A nanobody against Immunity protein 8

The target is Immunity protein 8 of a polymorphic toxin system from Pseudomonadota, possibly just one domain of it. The site combines its N-terminal strand, neighbouring strand and loop residues, and a helical face with both hydrophobic and charged side chains. Everything said here about binding comes from computed structures and outcomes, not from measurement.

Target sequence: MNLHLCIGLTDKLGSDNFELYVCTPEWLNKAIWEPRWGRHLLIVREYDLLLIEEFIRSYIEKCDGQDWNAIVAKLARMFAWEFEDYQA

Starting nanobody, 122 residues: QVQLVESGGGLVQAGASLRLSCAASGSTFGIFTISMGWYRQAPGKQRELVAAIRIGDDYTNYADSVKGRFTISRDRAKNMVYLQMNSLKPEDTAVYYCNFKTLSSGRLQDSWGQGTQVTVSS

Co-folded model of the target and the binder:
Amino acid sequence: MNLHLCIGLTDKLGSDNFELYVCTPEWLNKAIWEPRWGRHLLIVREYDLLLIEEFIRSYIEKCDGQDWNAIVAKLARMFAWEFEDYQA
Amino acid sequence: QVQLVESGGGLVQAGASLRLSCAASGSTFGIFTISMGWYRQAPGKQRELVAAIRIGDDYTNYADSVKGRFTISRDRAKNMVYLQMNSLKPEDTAVYYCNFKTLSSGRLQDSWGQGTQVTVSS
Repeated sequence: MNLHLCIGLTDKLGSDNFELYVCTPEWLNKAIWEPRWGRHLLIVREYDLLLIEEFIRSYIEKCDGQDWNAIVAKLARMFAWEFEDYQA
Repeated sequence: QVQLVESGGGLVQAGASLRLSCAASGSTFGIFTISMGWYRQAPGKQRELVAAIRIGDDYTNYADSVKGRFTISRDRAKNMVYLQMNSLKPEDTAVYYCNFKTLSSGRLQDSWGQGTQVTVSS
């Protein structure tokens, strides 16, 4: 189960786009045939929708900072940020 | 609540192309979407799935009647979904509805647009 997340500041117009890949150990066992990095995964024992939603929202609430860039730096630790690979 | 707005419908001749777009309007803050899709409803018929796209791997599913003619796609940066409709037939005449499946209040919920009319004349 994969999620598209729209996250932004409550007093600002617009939001940034993120993705999160929710999986079980059973799914990983079937899907992983070669080494790969475990980036932007949320691993759950079962697809409990309420628990998943609350866990994600709890993490988003912990991502604070002086400005949006500081907040995004924390969000991007767990969520695949739409600008993740962009370098100025 | 997510409000979805469709655009790109109209009246065309058989064999023509149209591109439908769907954008989320209103507040998108904190919305968790798992899939996007297009449904259609012709007069006197039930609403039917046309195409769906799954978030993450972008796996697509099409109704048999549109395979090879229609292409669903999305813009990850804008939370938008599109339907490219080629080789249109009179049988494609319907109101086309955008659908987002979202996770909210511990449940999967369907959000629907108001619909856009597509009319294909012979």

Numbering is sequential along each chain, not by an antibody scheme. At the start, the binder's CDR1 pairs backbone to backbone with target H4 and C6, CDR2 meets the target's N-terminus, and CDR3 lies against target L49 and E53. Each candidate is made from the working design, the best so far, and compared with it. All edits are in the binder.

The first candidate carries T33N and I34L in CDR1 and R107Y in CDR3. The predicted outcome is a large loss of affinity, with no reliable binding geometry. In the working design, T33 hydrogen-bonds to target H4 backbone to backbone, I34 rests on L3, and R107 only grazes L49. Both CDR1 edits remove beta-branched residues, which favour strand conformations, so disturbed pairing is plausible, though no edit is isolated.

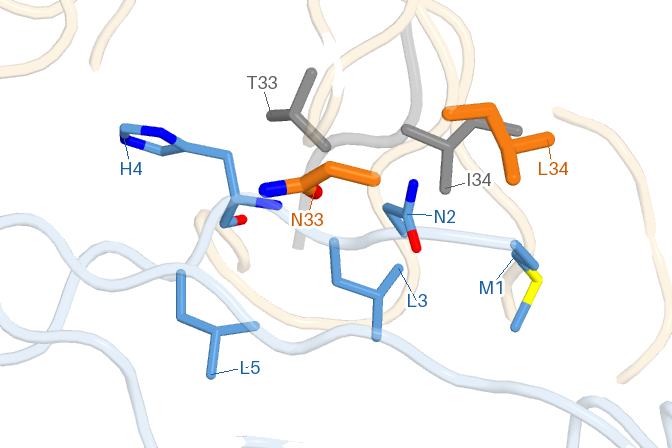
T33N and I34L laid onto the earlier pose beside target M1 to L5, with old side chains gray, new ones orange and target residues blue. Throughout, dashed lines are the polar contacts of just the one model drawn; the text goes by what most predictions agree on, which may be fewer bonds.

Swapping in S105T alone is predicted to leave the nanobody a much weaker binder. The backbone of S105 in CDR3 hydrogen-bonds to target E53, and with threonine the complex cannot be modelled convincingly. Since threonine keeps the hydroxyl, I suspect its extra methyl crowds the loop or changes the backbone shape that E53 meets.

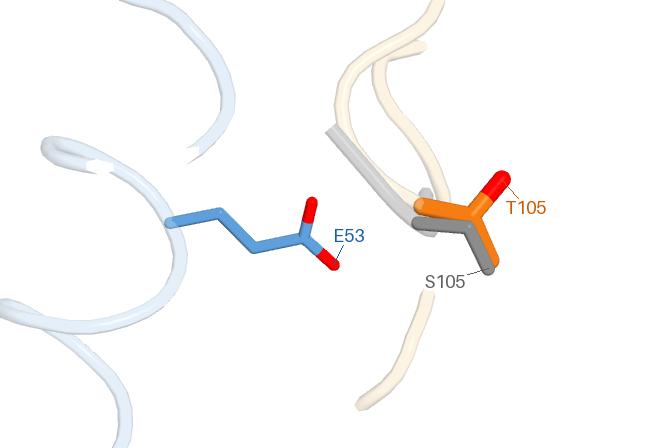
S105T beside target E53.

With F29V, the binder appears in the model to bind more tightly. The phenylalanine in CDR1 lay against target T10, whereas valine sits on G8. Glycine has no side chain, so a compact hydrophobic group may settle close to the target backbone there more easily than a ring can. F29V joins the working design.

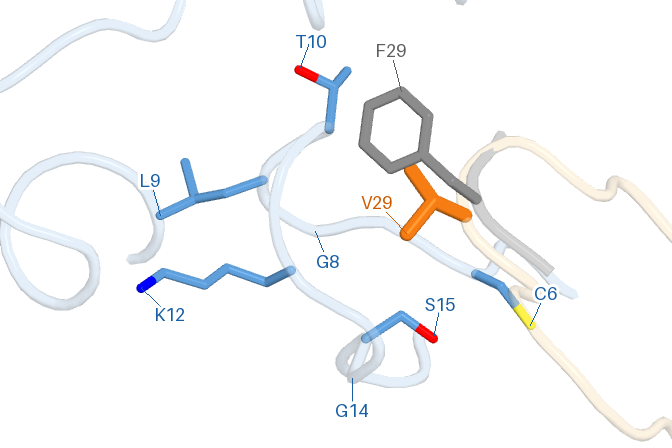
F29V with target C6, G8, T10 and neighbouring residues.

Together, I31S in CDR1 and S104N and L108I in CDR3 greatly weaken predicted binding. Their own contacts hardly change: residue 31 still pairs with the backbone of target C6, 104 still brushes E53, and 108 still rests on L49. Elsewhere, binder F32 gains contact with target L3 as binder L103 loses it, and binder T28 loses its hydrogen bond to target S15. The interface seems to shift, but these contacts do not readily explain so large a loss.

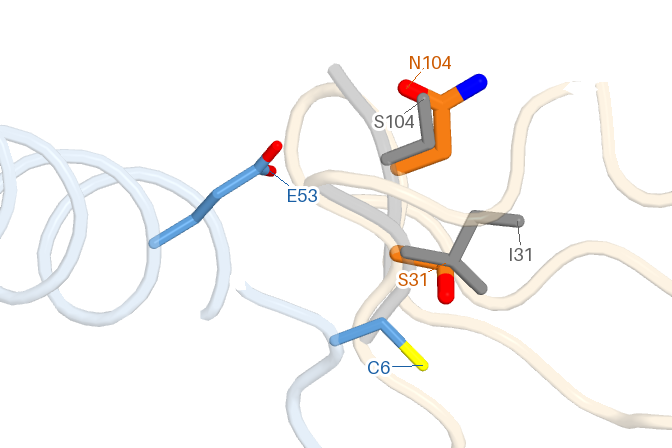
I31S and S104N with target C6 and E53.

Next come F32Y in CDR1, G56S in CDR2 and S105Y in CDR3. The prediction is a large loss of affinity, and no trustworthy complex emerges. F32 normally lies between strand and helix, against target L5, E53, I56, R57 and I60, where an added hydroxyl could be hard to accommodate. G56 only skims target N2, E19 and Y21. S105Y puts a ring where even threonine was poorly tolerated, so F32Y need not be the cause.

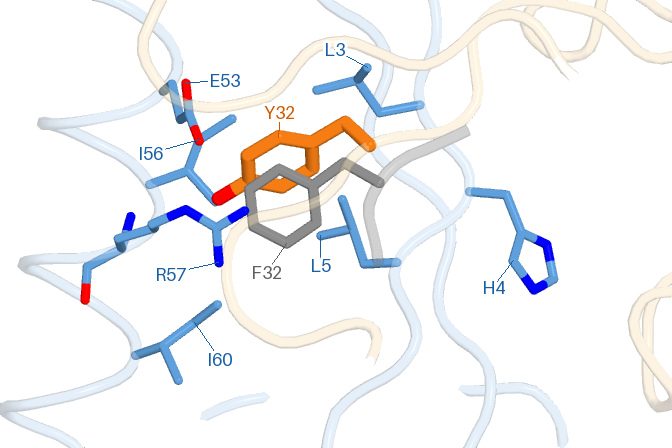
F32Y laid onto the earlier pose among target L5, E53, I56, R57, I60 and nearby residues.

Swapping in V29F, T33P and L103I is expected to make a far weaker binder. The model no longer places it with any certainty. V29F undoes the earlier gain at target G8, and L103I reshapes a side chain that touches L3, L49 and E53. T33P is the natural suspect, because proline lacks the amide hydrogen used in strand pairing and sits where the backbone meets target H4, but it is not tested separately.

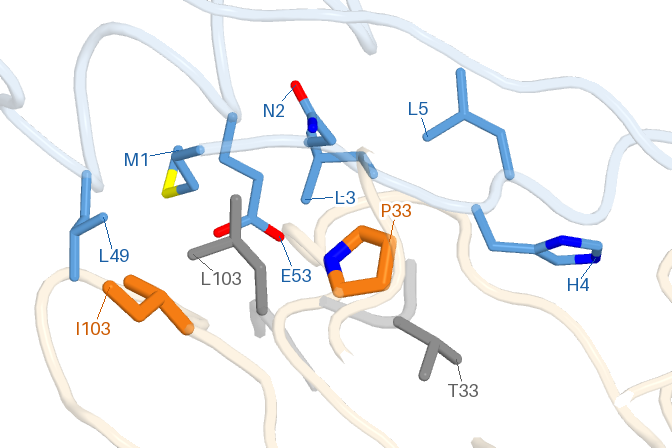
L103I and T33P laid onto the earlier pose, with target M1 to L5, L49 and E53.

With T33S alone, the binder is predicted to bind much less tightly. Serine could in principle make the same backbone hydrogen bond to target H4, yet no dependable arrangement is found. Threonine's branched side chain may help hold CDR1 extended, an inference that also fits the candidates with asparagine and proline here.

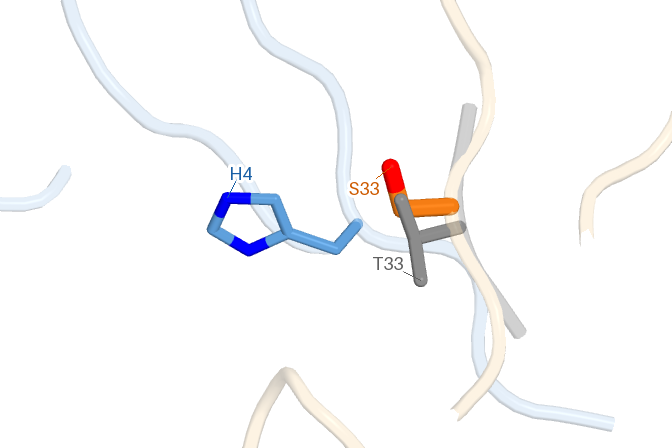
T33S beside target H4.

The combination of T28I and I31L in CDR1 with Q109E in CDR3 strengthens predicted binding. L31 keeps the backbone bond to target C6 and adds side-chain packing against it, a good match for a fairly hydrophobic cysteine. I28 gives up threonine's packing on C6 and its hydrogen bond to S15, and only grazes both. Residue 109 has no lasting target contact in either form. The leucine offers the most visible explanation, but the edits are not separated, and all three carry forward.

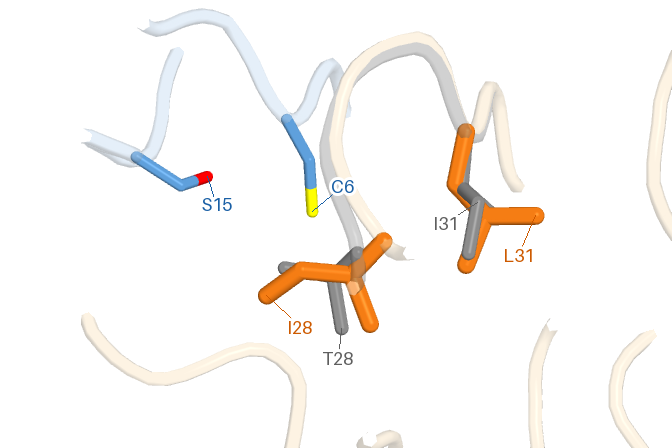
I31L and T28I with target C6 and S15.

The next candidate pairs I34H in CDR1 with R54G in CDR2. The predicted outcome is a gain of affinity. Residue 34 moves its contact from target L3 to M1, while neither arginine nor glycine at 54 steadily touches the target. Nearby, binder I55 adds packing against target E19, and binder L108 eases off L49. Glycine may let CDR2 settle differently, though this candidate cannot apportion the credit. Both edits enter the working design.

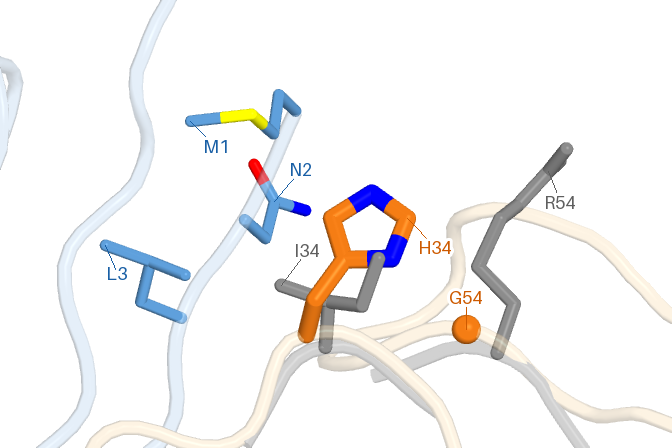
I34H and R54G with target M1, N2 and L3.

Swapping in L103F and G106S, both in CDR3, should leave a much weaker binder according to the prediction. L103 bridges target L3, L49 and E53, and the G106 backbone hydrogen-bonds to E53. The variant has no well-defined placement. A ring may be too bulky for the leucine's space, or the loop may need a bend that glycine makes most easily.

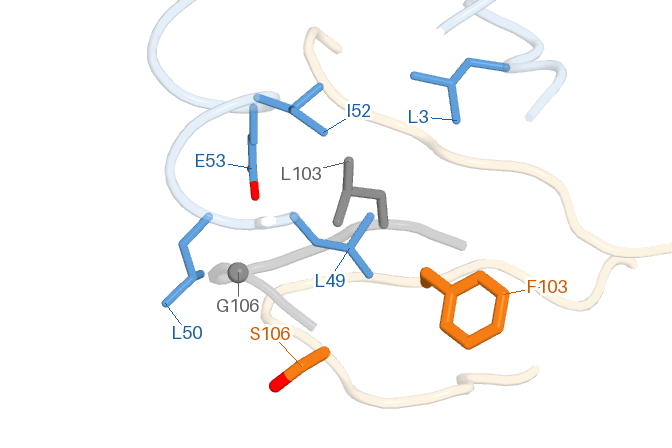
L103F and G106S with target L3, L49, L50, I52 and E53.

With G30S, I55E and S105T, modelled binding is far less tight. No credible complex remains to inspect. G30 had bonded through its backbone to target C6 and R57, and I55 had hydrogen-bonded to N2 while lying against N2, L3, H4 and E19. Glutamate at 55 would bring a like charge close to E19. However, S105T was already damaging alone in an earlier design and could account for the whole result.

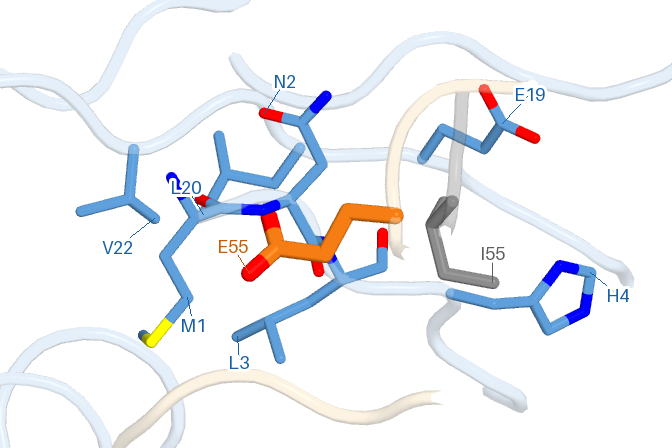
I55E laid onto the earlier pose, with target M1 to H4, E19, L20 and V22.

R107H leaves predicted binding essentially unchanged. Arginine and histidine both make only glancing contact with target L49, so this CDR3 position seems peripheral and its positive charge dispensable. The working design keeps arginine.

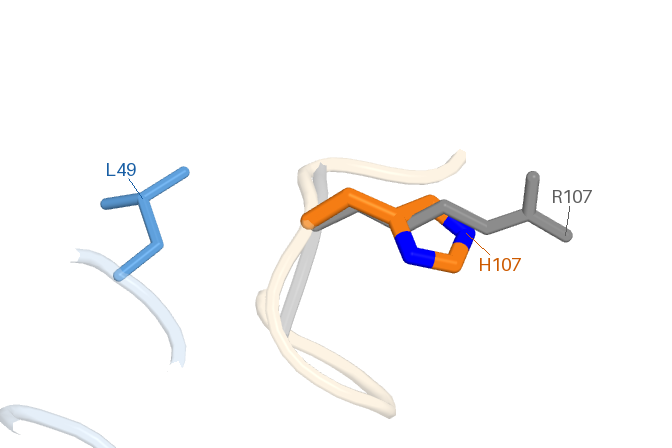
R107H beside target L49.

The next edit is G30N, on its own. The predicted outcome is a large loss of affinity. Glycine's backbone reaches both target C6 on the strand and R57 on the helix, and with asparagine the binder has no convincing position. There may simply be no room for a side chain, which would also fit the candidate containing G30S.

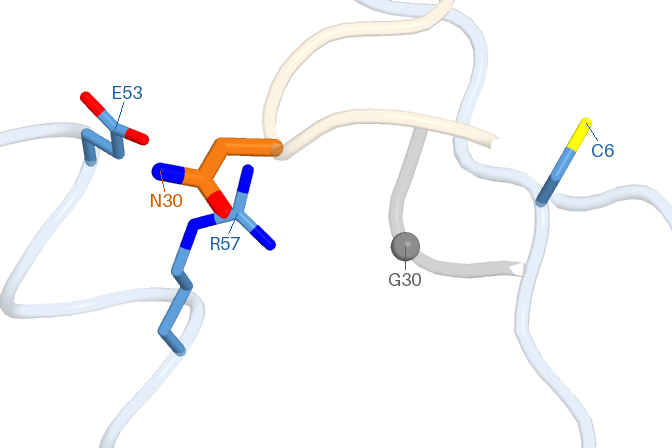
G30N laid onto the earlier pose, with target C6, E53 and R57.

Swapping in H34I, a return to the starting residue, is predicted to leave an about equally good binder. Isoleucine touches both target M1 and L3, where histidine rested on M1. Binder L108 regains its packing on target L49, while binder L103 loses L3. Since the two residues perform alike here, the earlier gain probably owes more to R54G than to I34H. The working design retains histidine.

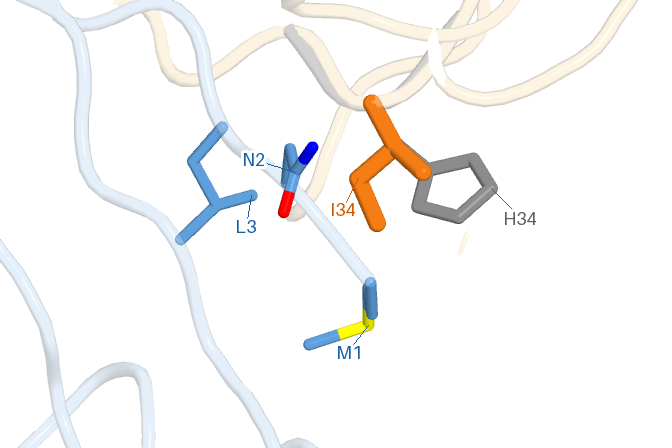
H34I with target M1, N2 and L3.

With L31I, G106Y and L108I, the binder appears computationally to bind far less tightly. Its placement becomes unreliable. L31I removes the leucine that lay against target C6, and L108I alters a residue only brushing L49. Isoleucine at 31 was compatible with the starting complex, so I look first to G106Y, which puts a large ring where the backbone meets target E53. That remains an inference.

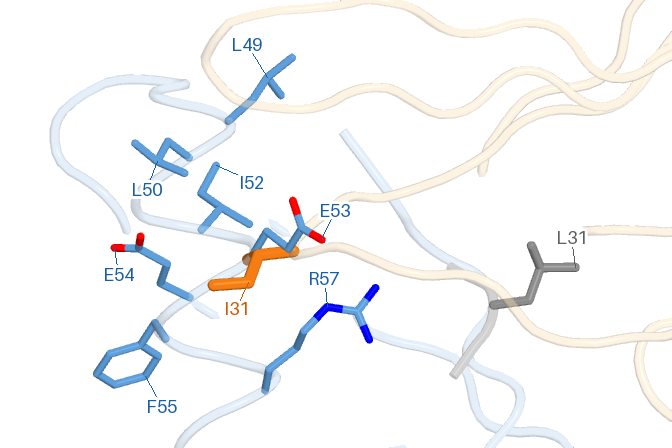
L31I laid onto the earlier pose, with target L49, E53, R57 and nearby residues drawn.

L108F leaves predicted binding about where it was. Leucine only brushed target L49, whereas the ring lies against both L49 and M1, and binder H34 gains a hydrogen bond to the backbone of target N2. There seems to be room for an aromatic group, but the extra contact brings no evident benefit, and leucine stays.

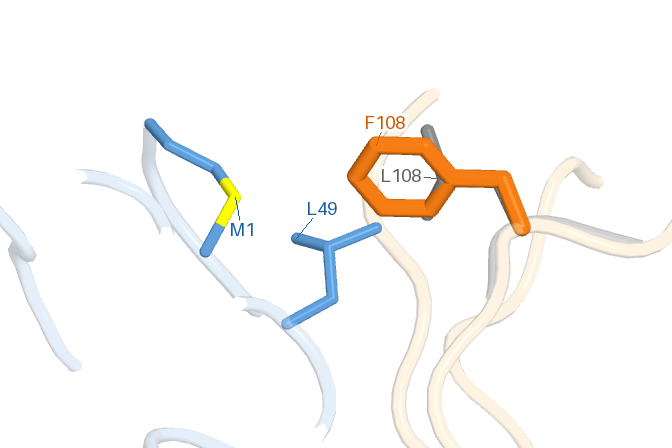
L108F with target M1 and L49.

Another candidate combines L31Y with L103S. The predicted outcome is a large loss of affinity, without a believable complex. Tyrosine may be too large for the leucine's place against target C6, while serine removes the hydrophobic bulk spanning L3, L49 and E53. Either could be responsible.

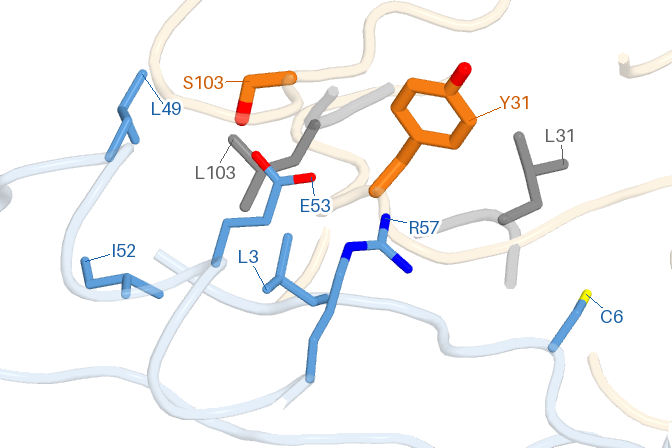
L31Y and L103S laid onto the earlier pose, with target L3, C6, L49, I52, E53 and R57.

The best design overall carries T28I, F29V, I31L, I34H, R54G and Q109E. It is predicted to bind far better than the starting nanobody, and its interface is modelled with confidence.

Final sequence: QVQLVESGGGLVQAGASLRLSCAASGSIVGLFTHSMGWYRQAPGKQRELVAAIGIGDDYTNYADSVKGRFTISRDRAKNMVYLQMNSLKPEDTAVYYCNFKTLSSGRLEDSWGQGTQVTVSS

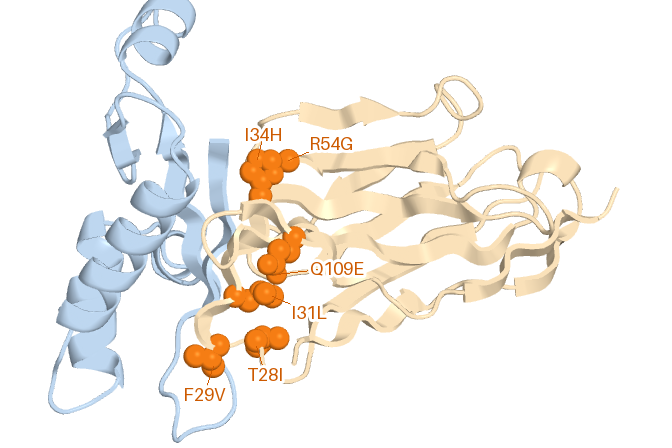
The final complex, with the target pale blue, the binder pale orange and side chains that differ from the start as orange spheres.

For this target, the predictions favour a CDR1 that pairs with the backbone of H4 and C6. That means glycine at binder position 30 and threonine at 33, each supported by a single edit. Compact valine at 29 suits target G8, and leucine at 31 packs against C6. F32 fills the largely hydrophobic space between strand and helix and is best kept, although it is never changed alone. Position 34 accepts histidine or isoleucine.

In CDR3, the predictions favour serine at 105 and, less directly, glycine at 106, presenting backbone to target E53, with leucine at 103 bridging L3 and L49. In CDR2, they favour hydrophobic I55 against the N-terminal strand and probably glycine at 54. Framework R74 and R76 form salt bridges with target E19, while A77 bonds to N17 and N79 rests on H4 and C6, though none of these is tested. Positions 107 and 108 allow some variation. The changes to avoid are added bulk at 30, 105 and probably 106, and loss of the threonine at 33: where the binder meets this target through its backbone, even a conservative edit can cost much of the predicted affinity.